Engineer: A tyrosine juts from a strand near the N-terminus of Phage Tail Protein X, from Acidaminococcaceae, at the site this antibody Fv is modelled to cover.

The target sequence is: MAKTYYTIQGDMWDGIAKKLYDDESGVNALLEVNQQYADIVVFPAGIILDVPDYEKPTPTSLLPPWRR

The starting design is: VH: QVQLVESGGGVVRPGRSLRLSCAASGFTFSSSNMNWVRQAPGKGLEWVAYINDVLGLKYYRDSVKGRFTISRDDSKNTLYLQMNSLRTEDTAVYYCARDLIIQTEPGFVTQIMDVWGLGTTVTVSS VL: DIVMTQSPLSLSVTPGEPASISCRSSQSPQETDYQINRDWYLQKPGHSPQLLIYLISDRFSGVPDRFSGSGSGTEYTLKISRVEAEDVGVYYCMQRVGRRITFGQGTKLEIK

Computed backbone of the complex, before any changes:
């Protein structure tokens, strides 16, 4: 279910994705719905971000070498 | 006591401009998000514009983009709506409303329009 | 464009009787990646609007418990268990999606 996140001072896109999805790769999903903020590197507190549904992909590095 | 008071309404011809003001008191205006909402005579509510506090990002209904500008002066606790190229369909009572942030879960929020002003009347007619 | 359709548009109720107002959104929750927020507002005669219900079912501070909200999918409902004279006015549903706010056309409640 999509939600709305309230930033804290010093948030960055990858840290927010890690916080919300436990996966920094979730940044792409966040950016797709928050493009008005795409130029922000370090967030101030109090920005309202839309948080779409996102599923963490299976990491390739967890596969045995013969399955890569 | 939290209060919002609009002013600056009047009667103007199409194509003219007006600037509305919304004076805020009883809360920390500089940390608040704000809306303008209008109501044409005998009609329903229609959202016009939104401004957030932090980056001053602005959102508008499509029919007013390019003509209206929402702005704020935190030193005067005042919200503004500059209305250019006015049309007869812009005739309405204009309300300002505070957009309050409510925490729903840790880190997650929703927004509500919890305080509204009394409104100021804009009439655009030939 | 999102359209919010209220039903009925006008209601005449005997004091003490229940009332129900529905609102249907033209946008399905599965058609957007944005959170959908749904509220109810009352505008009493000669007054500015006031918030009654937010997030479909949460009563705002000071709103009597005879007011309740429910709904899912594209449709949500405001109910008044026993209408009182002070409840007269126009009721608006509202939806917020991606910072875009849309109101319904309003439902006028009168006392018989």
């Amino acid at each position: 279910m999509a939600k709305t996140y309230y930033t804290i001072q010093g948030d960055m896109w990858d840290g927010i994705a890690k916080k919300l999805y436990d996966d920094e790769s979730g940044v792409n999903a966040l950016l797709e719905v928050n493009q008005q903020y795409a130029d922000i590197v370090v967030f101030p507190a109090g920005i309202i971000l839309d948080v779409p549904d996102y599923e963490k992909p299976t990491p390739t590095s967890l596969l045995p070498p013969w399955r890569r | 006591q939290v209060q919002l008071v609009e002013s600056g309404g009047g009667v103007v011809r199409p194509g003219r401009s007006l600037r509305l003001s919304c004076a805020a008191s009883g809360f920390t205006f500089s940390s608040s998000n704000m809306n303008w909402v209008r109501q044409a005579p005998g009609k329903g509510l229609e959202w016009v514009a939104y401004i957030n506090d932090v980056l001053g990002l602005k959102y508008y209904r499509d029919s007013v983009k390019g003509r209206f500008t929402i702005s704020r002066d935190d030193s005067k606790n005042t919200l503004y709506l500059q209305m250019n190229s006015l049309r007869t369909e812009d005739t309405a009572v204009y309300y300002c409303a505070r957009d309050l942030i409510i925490q729903t879960e840790p880190g997650f929020v929703t927004q509500i329009m919890d305080v509204w002003g009394l409104g100021t009347t804009v009439t655009v007619s030939s | 464009d999102i359209v919010m359709t209220q039903s009925p548009l006008s209601l005449s109720v005997t004091p003490g009787e229940p009332a129900s107002i529905s609102c249907r959104s033209s946008q399905s929750p599965q058609e957007t990646d944005y959170q959908i927020n749904r509220d109810w507002y009352l505008q009493k005669p000669g007054h500015s609007p006031q918030l009654l219900i937010y997030l479909i079912s949460d009563r705002f501070s000071g709103v009597p418990d005879r007011f309740s909200g429910s709904g899912s999918g594209t449709e949500y409902t405001l109910k008044i268990s026993r209408v009182e004279a002070e409840d007269v006015g126009v009721y608006y549903c509202m939806q917020r999606v991606g910072r875009r706010i849309t109101f319904g056309q309003g439902t006028k409640l009168e006392i018989k």

Analyst: Every structure and binding outcome here is a computational estimate, and none has been measured. HC and LC mark the antibody's heavy and light chains, each numbered sequentially, and residues without either label belong to the target. The parent is the best design so far, on which each variant is built.

Engineer: Does HC Gly107Leu, in CDR-H3, make the association with the target less stable?

Analyst: No, it is predicted to become far more stable, and this variant becomes the parent. Glycine makes a backbone hydrogen bond with Tyr6. Leucine instead rests against Lys19 and Leu20 on a target helix, and neighbouring HC Phe108 gains contact with Val51. Covering that nonpolar surface probably outweighs the lost bond.

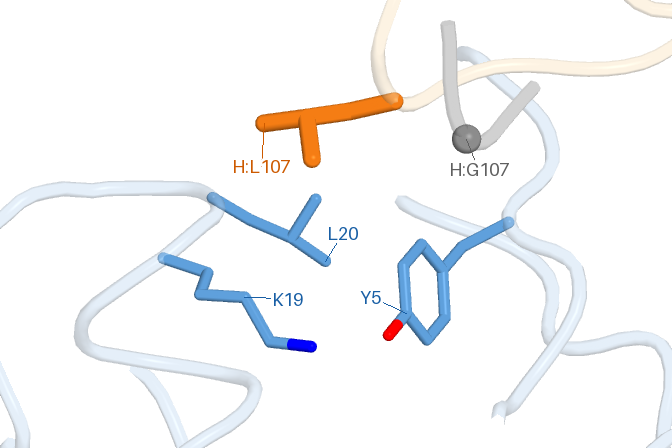
HC Gly107Leu is shown with Tyr5, Lys19 and Leu20, with the old residue gray, the new one orange and the target's residues blue. Dashes in these pictures mark polar contacts in a single prediction; the description keeps to bonds found in a majority of the models.

Engineer: Would HC Asn52Glu, in CDR-H2, count as an affinity-maturing swap?

Analyst: No, predicted affinity stays flat, so the parent stands. Asparagine only grazes Tyr37, whereas glutamate lies against it and forms a hydrogen bond. HC Leu57 gains contact with Gln36 and HC Val109 a backbone bond to Thr4, but LC Asp33 loses Pro52 and LC Gln35 loses its bond to Thr4. The gains and losses may cancel.

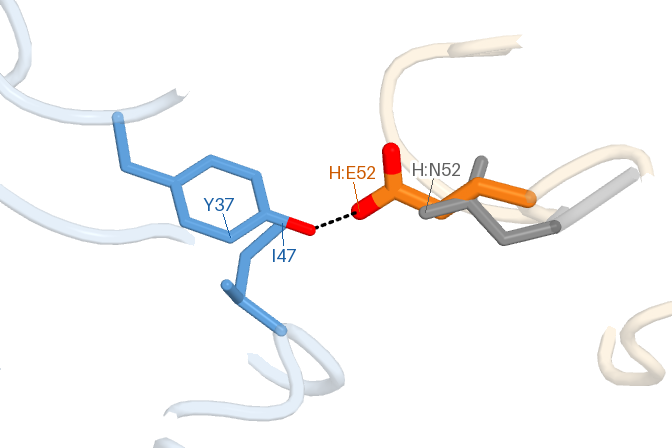
HC Asn52Glu is shown with target Tyr37 and Ile47.

Engineer: If a variant with HC Leu107Trp and HC Val109Gly were built, would it beat the parent?

Analyst: Probably not; it is predicted to fall far short. In the parent, the leucine meets Lys19 and Leu20, while the valine touches Thr4 and Tyr6 and pairs with the Thr4 backbone. The variant has no reliable placement on the target. Tryptophan may crowd the helix, or glycine may loosen CDR-H3, but their effects cannot be separated.

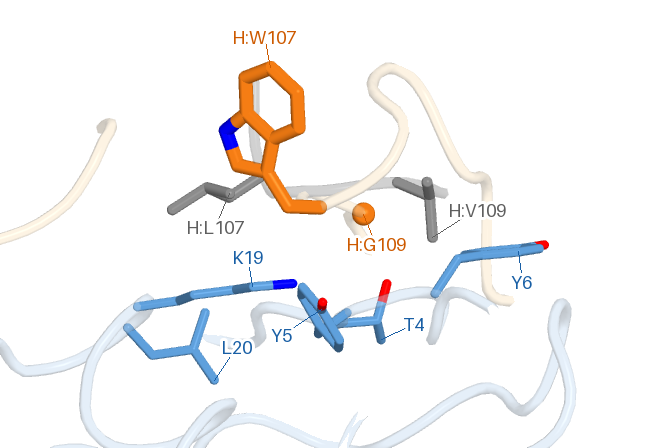
HC Leu107Trp and HC Val109Gly are shown with target Thr4, Tyr5, Tyr6, Lys19 and Leu20.

Engineer: Does HC Ile101Tyr, also in CDR-H3, destabilize the association?

Analyst: Yes, the modelled association is far less stable. Isoleucine nestles against Tyr6 and Ile48, and with tyrosine no convincing complex emerges. The space between those strand residues may be too tight for a rigid ring.

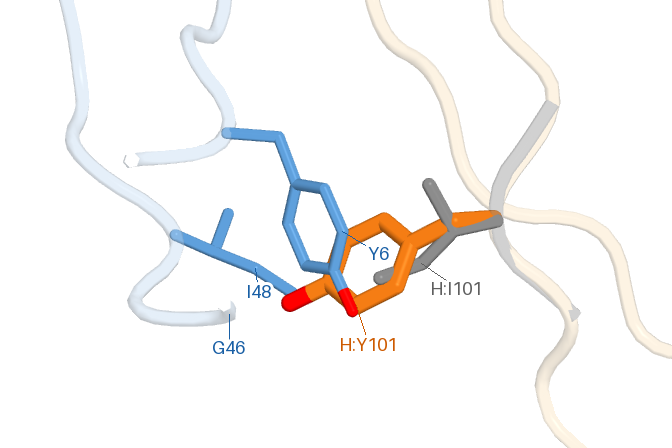
HC Ile101Tyr is overlaid on the parent's pose beside target Tyr6, Gly46 and Ile48.

Engineer: Would LC Arg99Gln, in CDR-L3, mature affinity?

Analyst: No, computed affinity is about the same, and arginine stays. Its salt bridge with Asp50 gives way to glutamine's faint contact with Ile48. The charge pair seems to add little, perhaps because pulling charges out of water offsets their attraction.

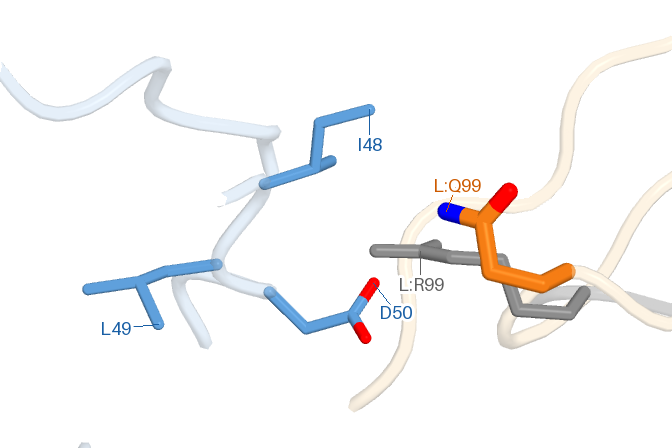
LC Arg99Gln is shown with target Ile48, Leu49 and Asp50.

Engineer: Would a variant with LC Gln35His, in CDR-L1, bind better than the parent?

Analyst: Probably not; it is expected to bind far worse. Glutamine lies along Ala2 and Lys3 and hydrogen-bonds to Thr4, while the histidine variant cannot be placed with confidence. A stiff ring may be unable to follow the flexible amide's path along the target's N-terminus.

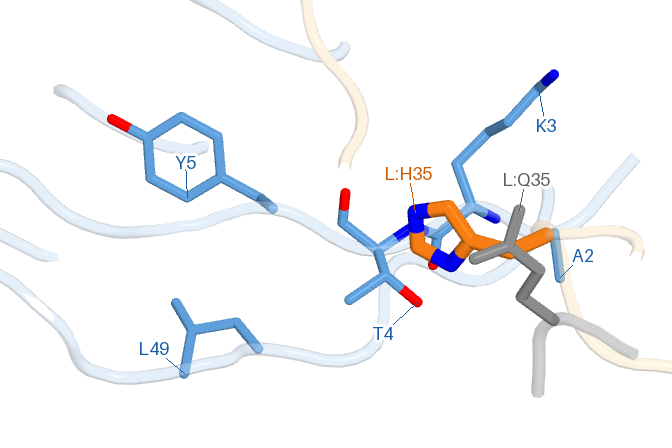
LC Gln35His is overlaid on the parent's pose near target Ala2, Lys3 and Thr4.

Engineer: Does HC Leu107Val make the complex less stable?

Analyst: Yes, predicted stability drops sharply. Leucine reaches Lys19 and Leu20, but valine leaves no trustworthy pose to inspect. Both are hydrophobic, so shape is the likely issue: valine is shorter and branches right beside the backbone.

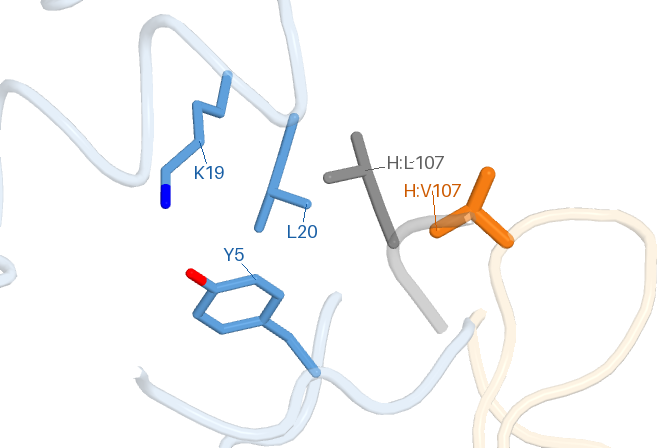
HC Leu107Val is overlaid on the parent's pose with target Tyr5, Lys19 and Leu20.

Engineer: Would HC Leu55Met together with LC Asp33Ala be affinity-maturing?

Analyst: No, modelled affinity holds level, and neither swap is kept. In CDR-H2, methionine retains leucine's contacts with Tyr37 and Ile47 and adds Ile40. In CDR-L1, aspartate sits against Val33 and Pro52, whereas alanine only skims them and Ala2. The swaps may offset each other, or both may be neutral.

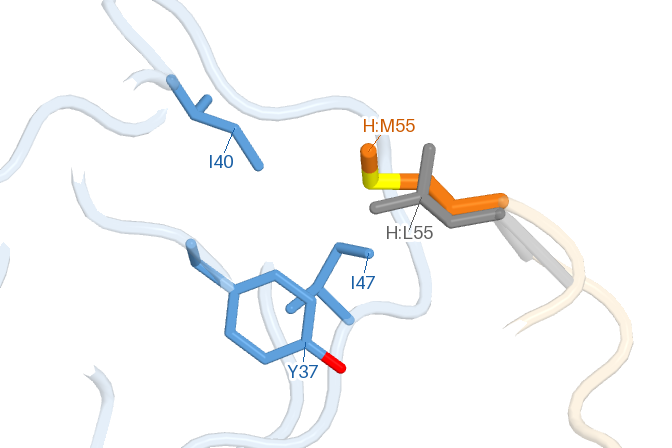
HC Leu55Met is shown with target Tyr37, Ile40 and Ile47.

Engineer: Assuming the LC Gln35Ser variant were built, would it outdo the parent?

Analyst: Probably not; its predicted binding is weaker. Serine loses glutamine's hydrogen bond to Thr4 and only brushes Ala2, Lys3, Thr4 and Asp50. Taken with histidine, this suggests that the position needs reach and flexibility as well as polarity.

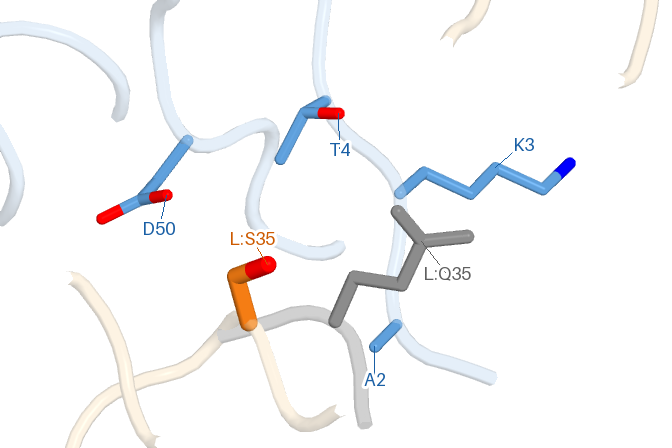
LC Gln35Ser is shown with target Ala2, Lys3, Thr4 and Asp50.

Engineer: Do LC Asp33Leu and LC Tyr34Val together weaken the association?

Analyst: No, it is computed to be more stable, and both swaps enter the parent. Leucine keeps aspartate's contact with Val33 and trades Pro52 for Glu32, while valine meets Val33 and Asp50 as tyrosine does. Removing a negative charge near Glu32 and offering the helix more nonpolar surface could help, though neither swap can be credited alone.

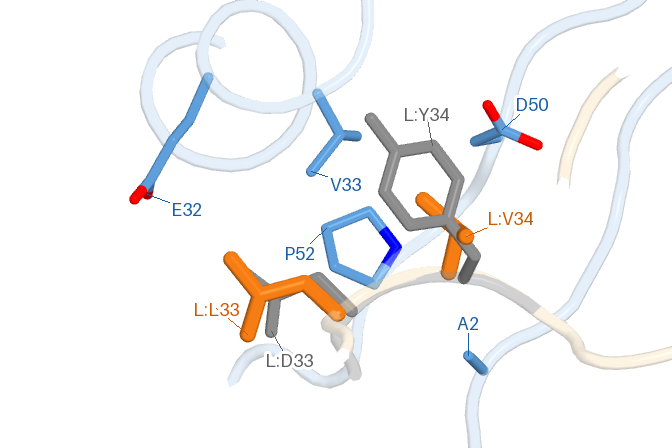
LC Asp33Leu and LC Tyr34Val are shown with target Glu32, Val33, Asp50 and Pro52.

Engineer: Would HC Asp53Ala, in CDR-H2, mature affinity?

Analyst: No, expected affinity stays flat, and the parent is unchanged. Aspartate only just reaches Gly46, and alanine makes no lasting contact, so there seems little to lose.

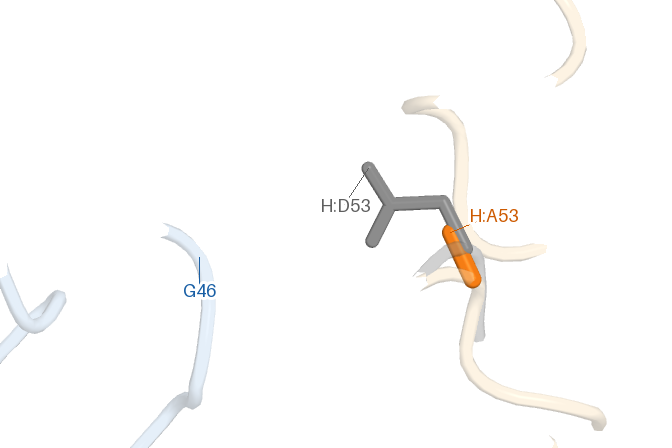
HC Asp53Ala is shown with target Gly46.

Engineer: Would a variant carrying HC Tyr59Ser and HC Leu107Gln beat the parent?

Analyst: Probably not; it is predicted to fall short. In CDR-H2, serine loses tyrosine's light touch on Gln36. Glutamine leaves Lys19 and Leu20 to lie against Tyr5, hydrogen-bonding to it and pairing backbones with Tyr6. Uncovering the helix may cost more than those bonds return, but the serine could share the blame.

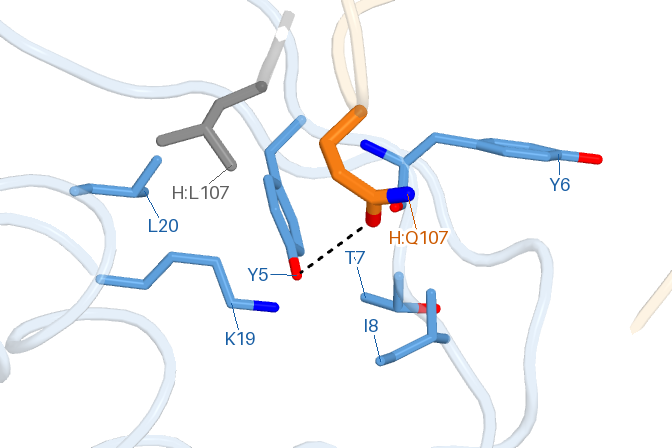
HC Leu107Gln is shown with target Tyr5, Tyr6, Lys19 and Leu20.

Engineer: Does HC Asp53Asn make the association less stable?

Analyst: No, modelled stability is about the same, and aspartate stays. Both residues merely graze Gly46. As with alanine, removing the charge at this fringe position appears to matter little.

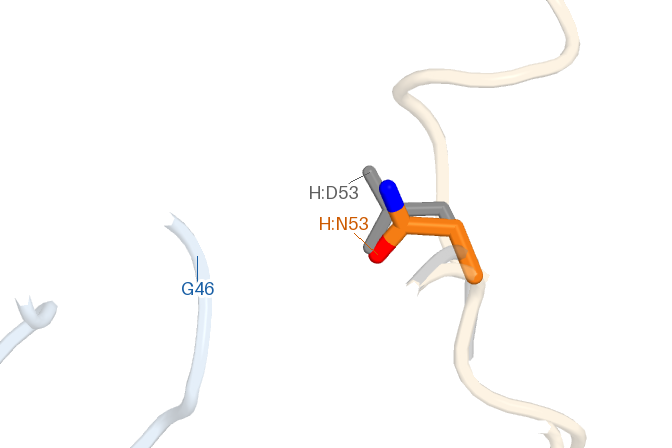
HC Asp53Asn is shown with target Gly46.

Engineer: Would HC Val109Met be considered affinity-maturing?

Analyst: No, it erodes predicted affinity. Methionine keeps the backbone bond to Thr4 and the contacts with Thr4 and Tyr6, and even adds Tyr5 and Ile48, so the contacts do not explain the loss. Valine's preference for an extended backbone may better support pairing with the target strand.

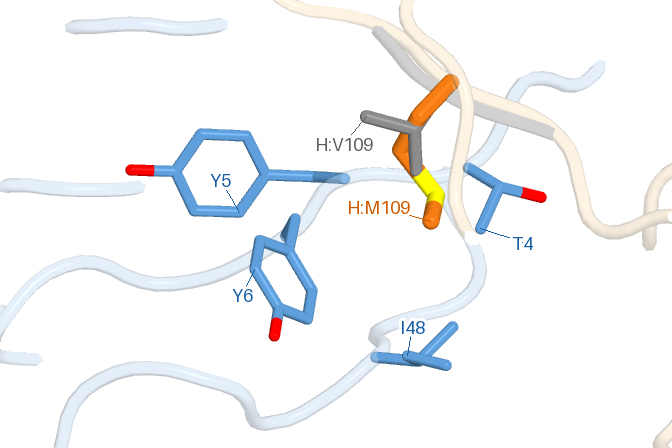
HC Val109Met is shown with target Thr4, Tyr5, Tyr6 and Ile48.

Engineer: If built, would the LC Arg99His variant bind better than the parent?

Analyst: Probably not; they are predicted to be even, so the swap is dropped. In this parent, arginine only skims Gln36, Ile48 and Asp50, and histidine has no consistent contact. Like glutamine, it suggests a tolerant position.

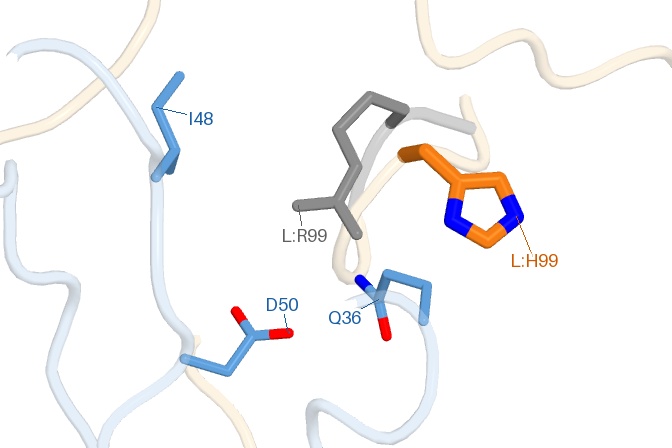
LC Arg99His is shown with target Gln36, Ile48 and Asp50.

Engineer: Does HC Asn52Glu destabilize the association in the current parent?

Analyst: No, the computed association is more stable, and this variant becomes the parent. Asparagine has no steady partner here, while glutamate leans on Tyr37 and hydrogen-bonds to it, and HC Leu57 gains Gln36. This time no light-chain contacts are lost. The altered CDR-L1 may be why a swap that is neutral in the earlier parent helps in this one.

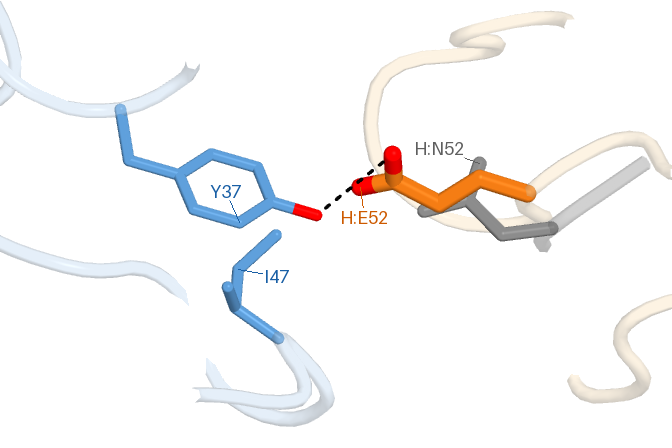
HC Asn52Glu is shown with target Tyr37 and Ile47.

Engineer: Would HC Leu107Lys mature affinity?

Analyst: No, predicted affinity stays flat, and leucine is retained. Where leucine covers Lys19 and Leu20, lysine lies against Leu20 and hydrogen-bonds to the Lys19 backbone. Its long hydrocarbon stem probably stands in for leucine, supplying reach that glycine and valine lack.

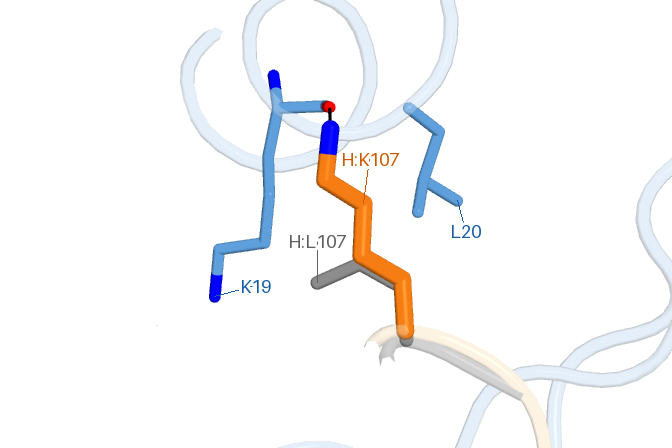
HC Leu107Lys is shown with target Lys19 and Leu20.

Engineer: Which design comes out best overall?

Analyst: The one carrying HC Asn52Glu, HC Gly107Leu, LC Asp33Leu and LC Tyr34Val. It is predicted to bind far better than the start, with a confidently modelled interface.

Its sequence is: VH: QVQLVESGGGVVRPGRSLRLSCAASGFTFSSSNMNWVRQAPGKGLEWVAYIEDVLGLKYYRDSVKGRFTISRDDSKNTLYLQMNSLRTEDTAVYYCARDLIIQTEPLFVTQIMDVWGLGTTVTVSS VL: DIVMTQSPLSLSVTPGEPASISCRSSQSPQETLVQINRDWYLQKPGHSPQLLIYLISDRFSGVPDRFSGSGSGTEYTLKISRVEAEDVGVYYCMQRVGRRITFGQGTKLEIK

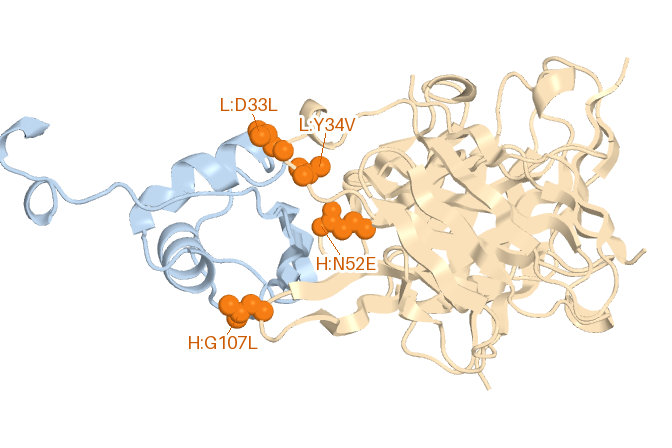
The whole final complex is shown with the target pale blue, the binder pale orange and the side chains that differ from the start as orange spheres.

Engineer: So what does this target want from a binder?

Analyst: The predictions favor a CDR-H3 that grips both helix and strands. HC position 107 does best with a side chain that extends hydrocarbon to Lys19 and Leu20, as leucine or lysine does. Compact, branched HC Ile101 and HC Val109 suit the strand surface of Thr4, Tyr6 and Ile48. HC Phe108 adds nonpolar contact and HC Glu105 a salt bridge to Lys3, though no variant tests them.

Around that core, the predictions favor LC Gln35 for its hydrogen bond to Thr4, the aliphatic pair LC Leu33 and LC Val34 against target Val33, and, with that pair present, HC Glu52 bonding to Tyr37. HC position 53 and LC position 99 tolerate the swaps tried, even though LC Arg99 bonds to Tyr37, Ile48 and Asp50 in the final model.

They disfavor glycine or valine at HC 107, tyrosine at HC 101, methionine at HC 109, and histidine or serine at LC 35. At those positions, length and shape appear to matter more than simply being nonpolar, being polar or touching more of the target.